How can an antibody grip a helical surface that mixes aromatic and aliphatic side chains with glutamates? Oily groups favor burial, while carboxylates need water or a polar partner. The target here is a cytosolic protein from Virgibacillus, and the binder is an antibody Fv.

Target sequence: MKTMYDIQQFLRKYGTFIYTGNRLGDLQMMELEINELYELGFIENKTYMEAKMILKKEITSTLKQKKGSH

Starting design: VH: QVQLVQSGAEVKKPGASVKVSCKASGYTFTPASISWVRQAPGQGIEWMGWINLVTLTTNYAQKVQGRVTMTTDRSTSTAYMDLRSLRSDDTAVYYCARLDLLRSPSTGTLSSSIVWGQGTTVTVSS VL: DVVMTQSPLSLPVTLGQPASISCRSSQSLVNLVGKNSLNWFQQRPGQSPRRLIYKASTRDSGVPDRFSGSGSGTDFTLKISRVEAEDVGFYYCMQYVDDPRTFGGGTKVEIK

Backbone model:
């Protein structure tokens, strides 16, 4: 798991569709879904760590863009 | 309701292989994984490995690494565990267990359900 | 491998009385999100295992509320508040914090 696309495709396979029109909110909901899938035993430790790193990076990037644009 | 039906009992000689099937019936469209465990006579339960039915990734216990292959056939909703180079200490009841992901239609909350097969006795004797 | 140690091995209990089963792990079962990765299973005579508890304390669907799980880190307990005749059988803890997943040796619960 290396990209946000990989995370989105992974979540779609588990029936998760997160498109609220708010990018930051959608990313935070994806992180919560990944946490729940991990806690339920559907994601290995390594895959979980990879997904969390990608999501945290994308959330940080989105926060910087919101502060810098209007 | 998902039910798991395993293949029948097997008697094997040392050095042979066994392939145990685990067929799911009922509603099987939910995302799932299959774990395989075994229970030697009068003993506790030993985990052998699992297969993720969504990603098709596998993870095997080191004790059986190199001798086991776990696969699935989506067209028949059947998982397989193939154990090679059998030894007398492989004599056990083998179970498959299916972990299904459930989503509440009203809240979106995730949970899981687990169902076990009836077990398959594998006897390895010379 | 994570070693799981259960006690007692045999637990004769009077009908209607509480029962308590201990499970200790050789390393912490706290996972990457801070939750305890421990299952409890029941295996009635001649039957397949049935999950009772996951995440150390969450009852599975359809499990009576007389079953409860507690503990954290390396020490865990399964309690049956009032033992019923249908509770006879073997009980196993299982960790899923690390692979290979490992089970305790089991506790036989029987009515005396």
């Amino acid at each position: 798991m290396k990209t946000m696309y990989d995370i989105q495709q992974f979540l779609r396979k588990y029936g998760t569709f997160i498109y609220t029109g708010n990018r930051l909110g959608d990313l935070q909901m994806m992180e919560l879904e990944i946490n729940e899938l991990y806690e339920l035993g559907f994601i290995e430790n390594k895959t979980y760590m990879e997904a969390k790193m990608i999501l945290k990076k994308e959330i940080t990037s989105t926060l910087k863009q919101k502060k810098g644009s209007h | 309701q998902v039910q798991l039906v395993q293949s029948g009992a097997e008697v094997k000689k040392p050095g042979a292989s066994v392939k145990v099937s685990c067929k799911a019936s009922g509603y099987t469209f939910t995302p799932a994984s299959i774990s395989w465990v075994r229970q030697a006579p009068g003993q506790g339960i030993e985990w052998m490995g699992w297969i993720n039915l969504v990603t098709l990734t596998t993870n095997y216990a080191q004790k059986v690494q190199g001798r086991v292959t776990m696969t699935t056939d989506r067209s028949t909703s059947t998982a397989y565990m193939d154990l090679r180079s059998l030894r007398s200490d492989d004599t056990a009841v083998y179970y498959c267990a299916r972990l299904d992901l459930l989503r509440s239609p009203s809240t979106g909350t995730l949970s899981s359900s687990i169902v076990w097969g009836q077990g398959t006795t594998v006897t390895v004797s010379s | 491998d994570v070693v799981m140690t259960q006690s007692p091995l045999s637990l004769p209990v009077t009908l209607g009385q509480p029962a308590s089963i201990s499970c200790r792990s050789s390393q912490s079962l706290v996972n990457l999100v801070g939750k305890n990765s421990l299952n409890w299973f029941q295996q009635r005579p001649g039957q397949s295992p049935r999950r009772l508890i996951y995440k150390a304390s969450t009852r599975d669907s359809g499990v009576p509320d007389r079953f409860s799980g507690s503990g954290s880190g390396t020490d865990f307990t399964l309690k049956i508040s009032r033992v019923e005749a249908e509770d006879v059988g073997f009980y196993y803890c299982m960790q899923y914090v690390d692979d290979p997943r490992t089970f305790g040796g089991g506790t036989k619960v029987e009515i005396k």

All structures and binding outcomes here are computed, not measured. Binder residues carry H: or L: for the heavy or light chain and are numbered sequentially along each chain, while target residues have no prefix. Each design is compared with the baseline, the best design so far.

Q: In the heavy CDRs, H:P31 rests on Y14, H:S33 and H:D100 graze F42, and H:N52 hydrogen-bonds to Y14 and the F42 backbone. Is H:P31V+H:S33I+H:N52W+H:D100E worth synthesizing for tighter binding?

A: No, it is predicted to bind worse. H:V31, H:I33 and H:W52 all pack against F42, but both hydrogen bonds vanish, which may outweigh the added packing.

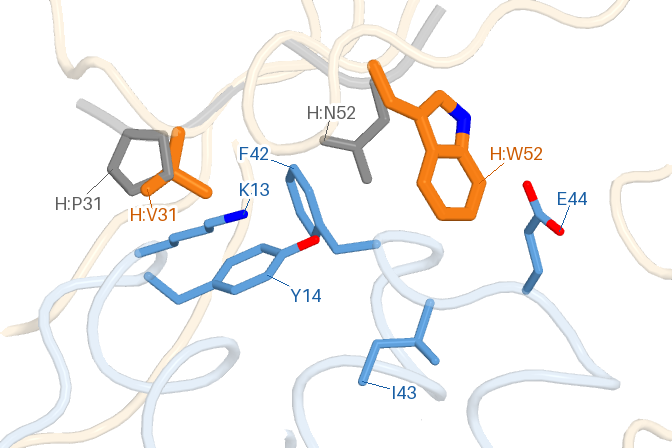
H:N52W and H:P31V near Y14, F42 and E44, with old side chains gray, new ones orange and target residues blue. These views use one predicted model apiece and draw its polar contacts as dashes; the discussion ignores those that don't recur across predictions.

Q: H:L101 in CDR-H3 contacts Y14, L37 and F42, and L:N31 contacts Y38. H:D100 skims F42, and framework L:Y54 skims L40. Is H:D100M+H:L101S+L:N31D+L:Y54F better, worse or tied?

A: Worse, in the prediction. Serine no longer reaches L37, and H:N52 loses its bond to Y14. This oily patch probably prefers leucine.

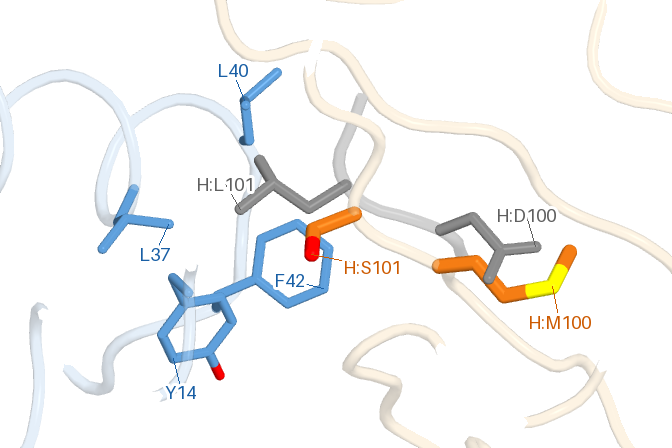
H:L101S and H:D100M beside Y14, L37, L40 and F42.

Q: L:V33 in CDR-L1 lies against Y38, E39 and Y48, while H:D100 hardly meets F42. Does H:D100N+L:V33A help or hurt?

A: It helps predicted binding, and both mutations enter the baseline. Alanine touches only Y38, and H:N100 stays peripheral. Contacts do not explain the gain, though removing a negative charge may suit this acidic site.

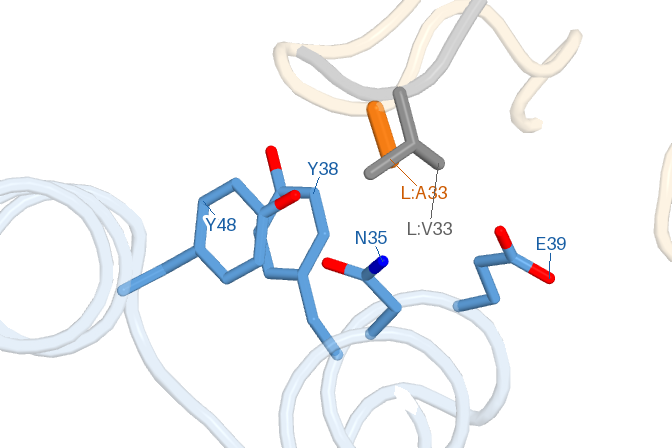
L:V33A with N35, Y38, E39 and Y48.

Q: H:P31 touches Y14, H:L110 touches E36 and L37, and L:A33 touches Y38. L:L32 contacts Y38, N45, Y48 and M49, and its backbone hydrogen-bonds to Y38. Does H:P31V+H:L110N+L:L32I+L:A33W make the binder less sticky?

A: Yes, it is modelled as less sticky. H:N110 gains hydrogen bonds to E36 but leaves L37, L:I32 keeps only Y48, and L:W33 meets N35 instead. Losing the CDR-L1 hold on Y38 is a plausible cause.

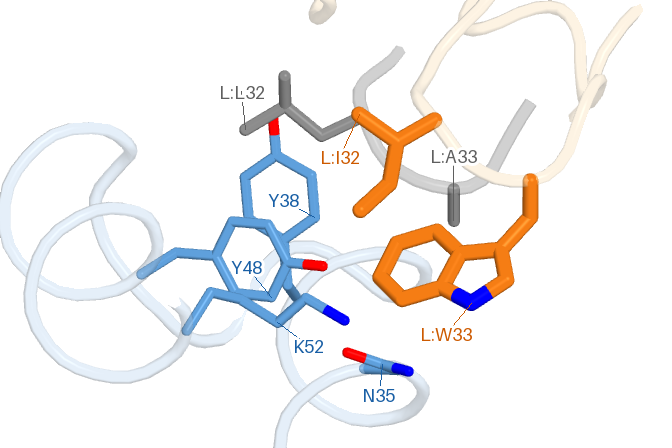
L:L32I and L:A33W near N35, Y38 and Y48, with the old binder superposed on the new pose.

Q: H:S33 in CDR-H1 only brushes F42. Does H:S33I reduce binding?

A: No, it increases predicted binding and joins the baseline. Isoleucine packs against F42, although H:N52 loses its bond to that residue's backbone. This lone mutation suggests that covering the ring is worth the trade.

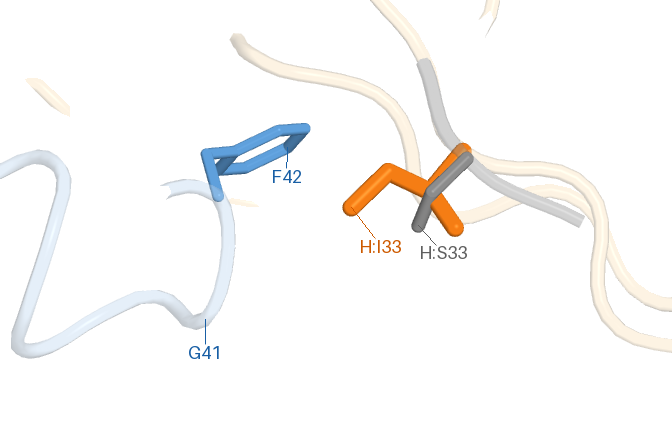
H:S33I beside G41 and F42.

Q: H:A32 grazes F42, and H:L99 in CDR-H3 packs against it. Is H:A32L+H:L99I worth making?

A: No, predicted binding is far worse. Both residues contact F42, and H:L32 reaches Y14 as H:P31 loses it. Added bulk or altered branching may distort the loops.

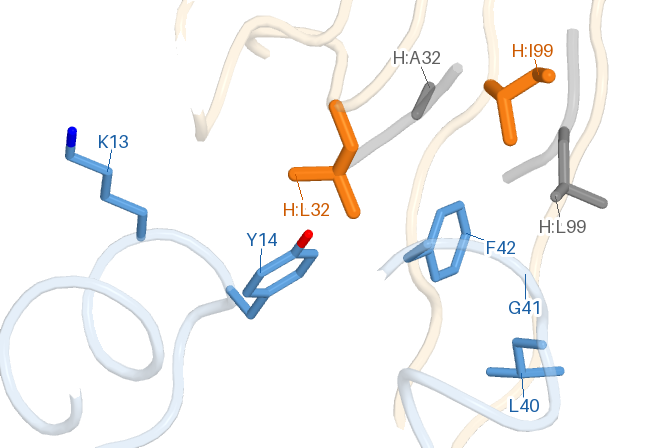
H:L99I and H:A32L near Y14, L40 and F42.

Q: H:W50 in CDR-H2 leans on E44, while H:S104, L:V30 and L:D99 make no lasting contact. Which tag fits H:W50H+H:S104D+L:V30I+L:D99Y: better, worse or tie?

A: Better, as computed, and all four are carried forward. H:H50 largely withdraws from E44, while L:Y99 in CDR-L3 packs against it and forms a hydrogen bond. The other two remain out of contact. A hydrogen-bond donor plausibly suits glutamate better than aspartate does, but no mutation is isolated.

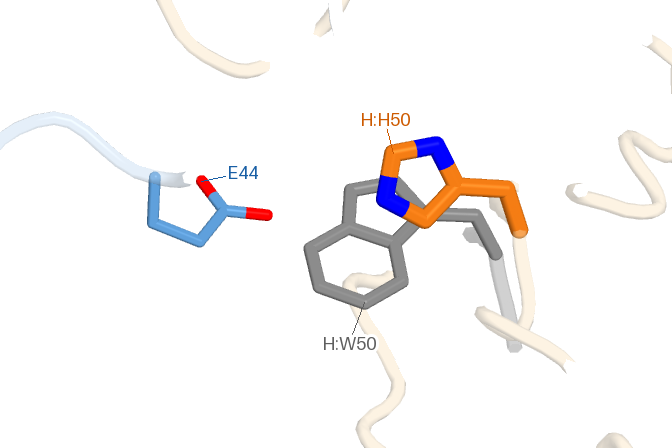
H:W50H beside E44.

Q: H:V54 contacts K13 and Y14, H:L101 contacts Y14, L37 and F42, L:L32 sits among Y38, N45, Y48 and M49, and L:K35 touches E39. Does H:V54I+H:L101W+L:L32Y+L:K35R help or hurt?

A: It hurts predicted binding greatly. The aromatics keep the leucines' partners, L:R35 adds a salt bridge to E39, and H:I54 trades K13 for F10 and F42. These contacts leave the loss unexplained, though crowding is possible.

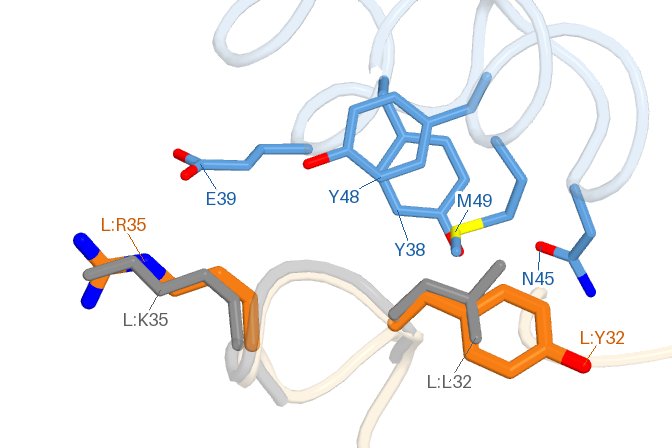
L:L32Y and L:K35R with Y38, E39, N45, Y48 and M49.

Q: H:P31 meets Y14, H:L101 spans Y14, L37 and F42, H:L110 meets E36 and L37, and H:S111 skims L40. Is H:P31S+H:L101G+H:L110F+H:S111T less sticky?

A: Yes, much less, by prediction. H:F110 adds L40, but H:G101 gives up nearly all the leucine's packing, probably leaving a cavity.

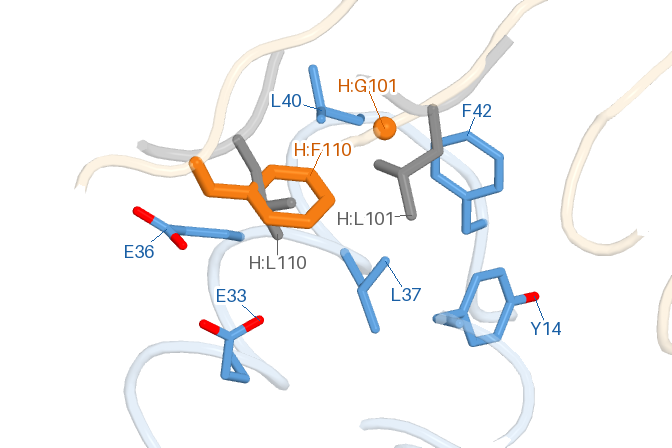
H:L110F and H:L101G near Y14, E36, L37, L40 and F42.

Q: H:N52 hydrogen-bonds to Y14, and H:R103 bonds to T16 and pairs with E33. H:S112 grazes L40 and F42, and L:A33 touches Y38. Does H:N52P+H:R103Q+H:S112A+L:A33V reduce binding?

A: Yes, it reduces predicted binding. Alanine and valine add packing, but proline loses contact and glutamine merely rests on T16. The lost Y14 bond may contribute.

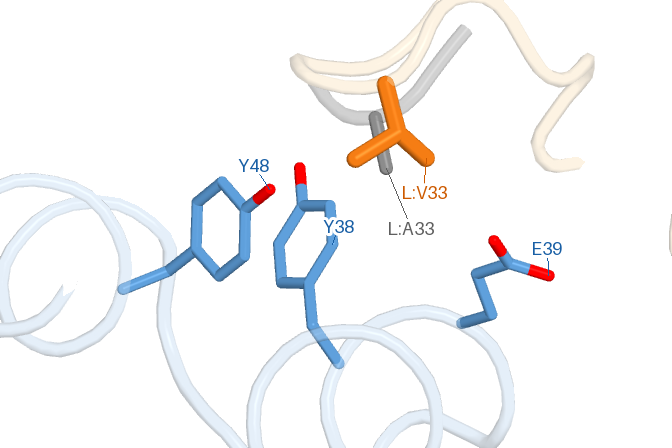
L:A33V with Y38, E39 and Y48.

Q: H:F29 has no stable contact, H:I33 covers F42, L:A33 touches Y38, and L:Y99 bonds to E44. Is H:F29S+H:I33T+L:A33V+L:Y99D worth synthesizing?

A: No, it is expected to bind worse. Valine adds contacts, but threonine scarcely reaches F42 and aspartate leaves E44. Undoing parts of earlier gains is the likely cost.

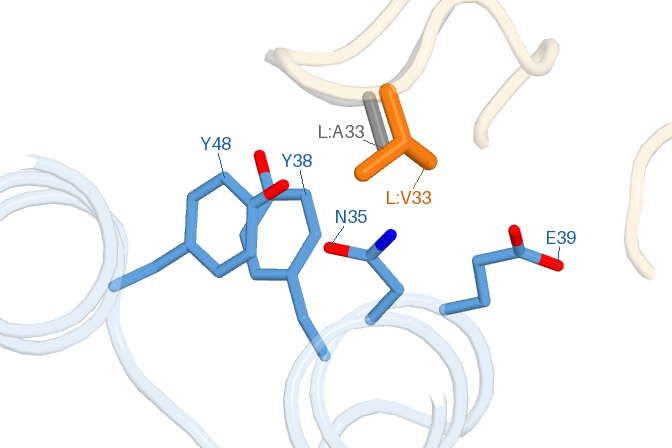
L:A33V among N35, Y38, E39 and Y48.

Q: H:N52 bonds to Y14, L:N31 and L:A33 touch Y38, and L:Y54 skims L40. Is H:N52Q+L:N31L+L:A33L+L:Y54F better, worse or tied?

A: Worse, in the model. Glutamine switches to the F42 backbone, phenylalanine packs against L40, and both leucines meet E39. L:L32 loses Y38 and N45, suggesting that bulkier neighbors displace it.

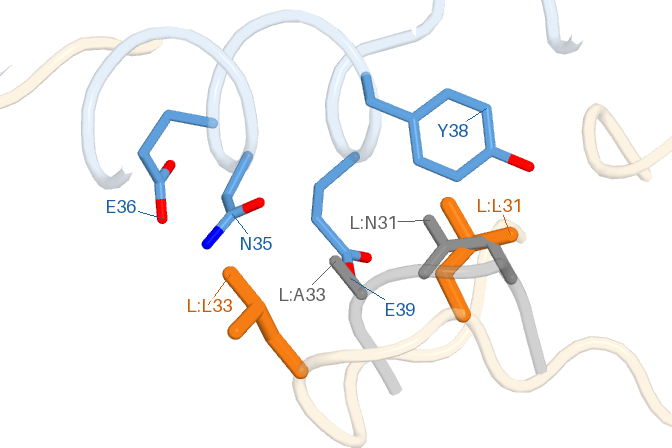
L:A33L and L:N31L near N35, Y38 and E39, with the old binder superposed on the new pose.

Q: L:L32 nestles among Y38, N45, Y48 and M49, and L:A33 touches Y38. Does L:L32F+L:A33N help or hurt?

A: Neither: predicted binding is about the same, so the baseline stays. Phenylalanine keeps every contact, and asparagine hydrogen-bonds to E39 and Y48. Those bonds may only repay the cost of displacing water.

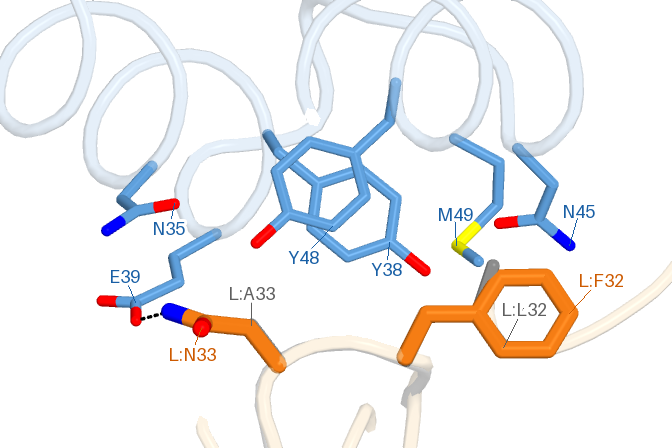
L:L32F and L:A33N with Y38, E39, N45, Y48 and M49.

Q: H:N59 in CDR-H2 brushes E44, which L:Y99 packs against and hydrogen-bonds. Is H:N59R+L:Y99N less sticky?

A: No, it is modelled as about equally sticky. Arginine forms a salt bridge to E44 as L:N99 retreats, and L:K55 loses its bridge to E39. One E44 partner seems to substitute for another.

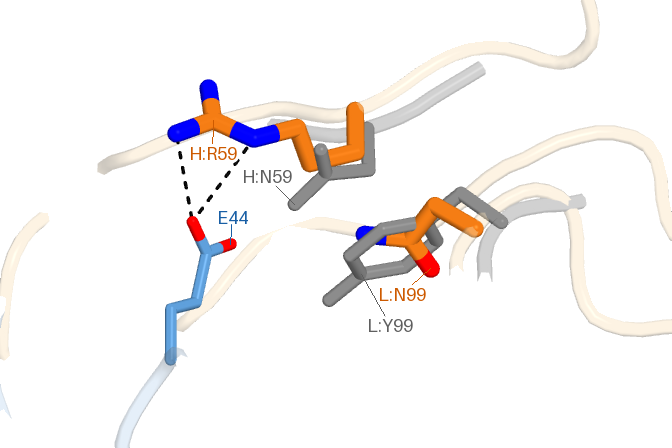
H:N59R and L:Y99N beside E44.

Q: H:N52 bonds to Y14, H:S111 and H:S112 skim L40, the latter also F42, and L:L32 fills the site beside Y38 and Y48. Does H:N52K+H:S111Y+H:S112I+L:L32M reduce binding?

A: Yes, computed binding falls. Methionine preserves the leucine's contacts, but lysine abandons Y14 for G41 and E44. H:I112 packs against L40 and F42 while H:L99 loses F42. Either loss could matter.

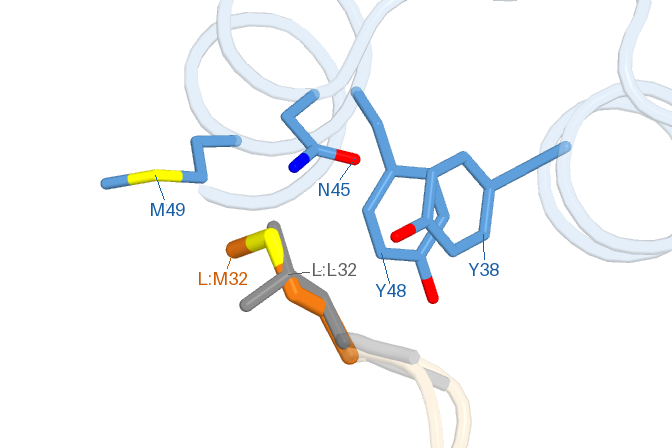
L:L32M with Y38, N45, Y48 and M49.

Q: H:T55 in CDR-H2 grazes F10 and Y14, and L:A33 touches Y38. Is H:T55I+L:A33N worth making?

A: No, it is predicted to bind worse. Asparagine again bonds to E39 and Y48, while isoleucine reaches F10, I43 and E44, and H:V54 leaves K13. Since L:A33N appeared in a tie, a shifted CDR-H2 is the likelier cause.

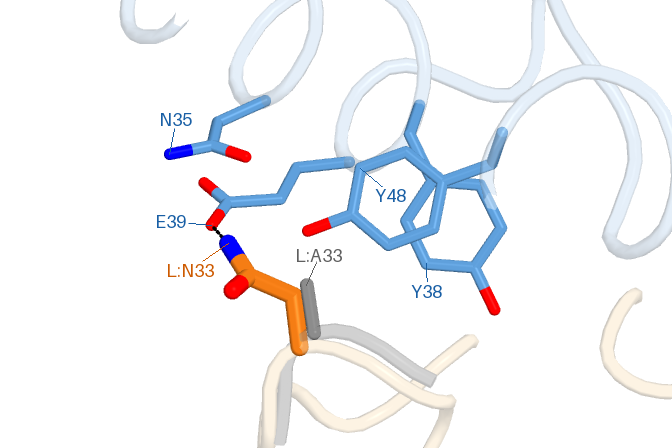
L:A33N with N35, Y38, E39 and Y48.

Q: H:R103 in CDR-H3 bonds to T16 and pairs with E33, and H:S111 skims L40. Is H:R103K+H:S111Y better, worse or tied?

A: A predicted tie. Lysine loses both polar interactions and tyrosine stays marginal, suggesting that the arginine's bonds contribute little overall.

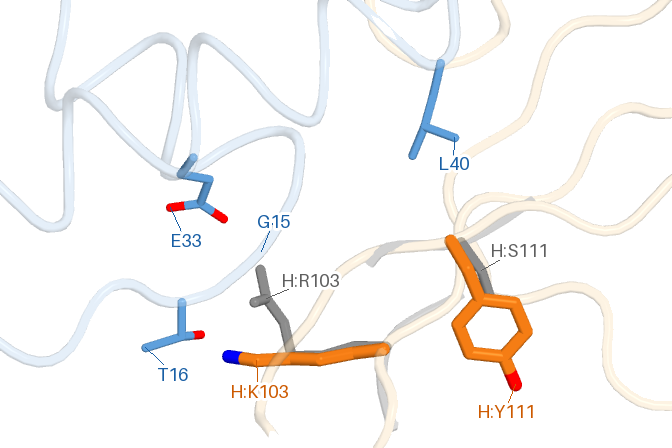
H:R103K and H:S111Y near T16, E33 and L40.

Q: H:I33 packs against F42, and H:T55 brushes F10 and Y14. Does H:I33V+H:T55V help or hurt?

A: Neither, by prediction, and the baseline stands. H:V33 still covers F42 and H:V55 stays peripheral, so a smaller branched hydrocarbon apparently suffices at H:33.

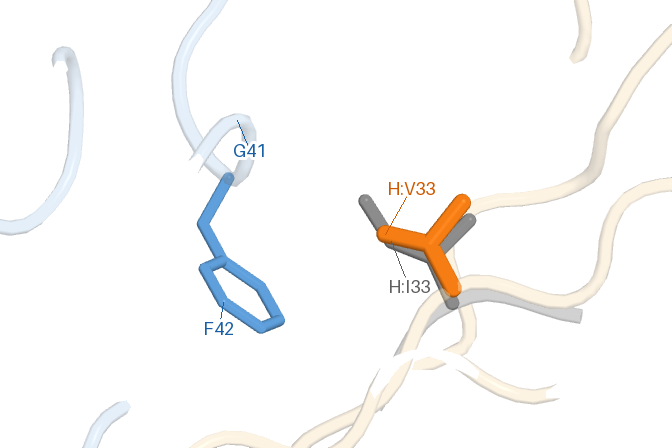
H:I33V beside G41 and F42.

The best design carries H:S33I+H:W50H+H:D100N+H:S104D+L:V30I+L:V33A+L:D99Y. It is predicted to bind far better than the start, with a confidently modelled interface.

Final design: VH: QVQLVQSGAEVKKPGASVKVSCKASGYTFTPAIISWVRQAPGQGIEWMGHINLVTLTTNYAQKVQGRVTMTTDRSTSTAYMDLRSLRSDDTAVYYCARLNLLRDPSTGTLSSSIVWGQGTTVTVSS VL: DVVMTQSPLSLPVTLGQPASISCRSSQSLINLAGKNSLNWFQQRPGQSPRRLIYKASTRDSGVPDRFSGSGSGTDFTLKISRVEAEDVGFYYCMQYVDYPRTFGGGTKVEIK

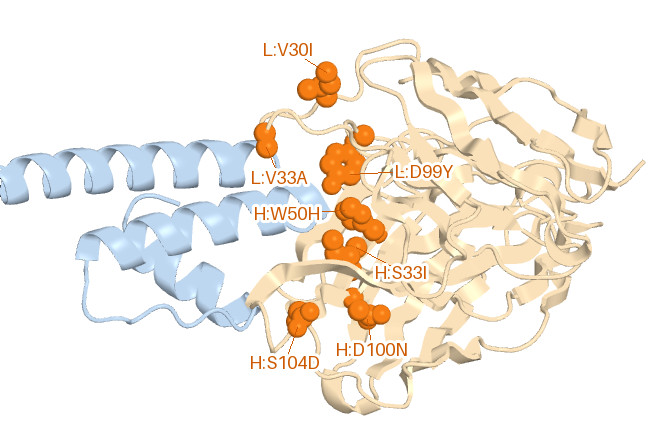
The final complex, with the target pale blue, the binder pale orange and side chains that differ from the start shown as orange spheres.

The predictions favor aliphatic cover for Y14, L37 and F42: isoleucine or valine at H:33 and leucine at H:99, H:101 and H:110, with H:N52 hydrogen-bonding to Y14. Around Y38 and Y48, they favor leucine at L:32, or possibly phenylalanine, with its backbone bond intact and a small neighbor at L:33. E44 appears to want a polar partner, such as L:Y99 or an arginine at H:59. L:K55 pairs with E39 and H:R103 with E33, but designs lacking either bridge can tie.

The predictions argue against replacing H:N52, shrinking or enlarging H:L101, and adding bulk at H:32 or large hydrophobic groups at L:33. These cautions are inferred from combined mutations, since only H:S33I is tested alone. Extra contacts by themselves are a poor guide to predicted binding at this site.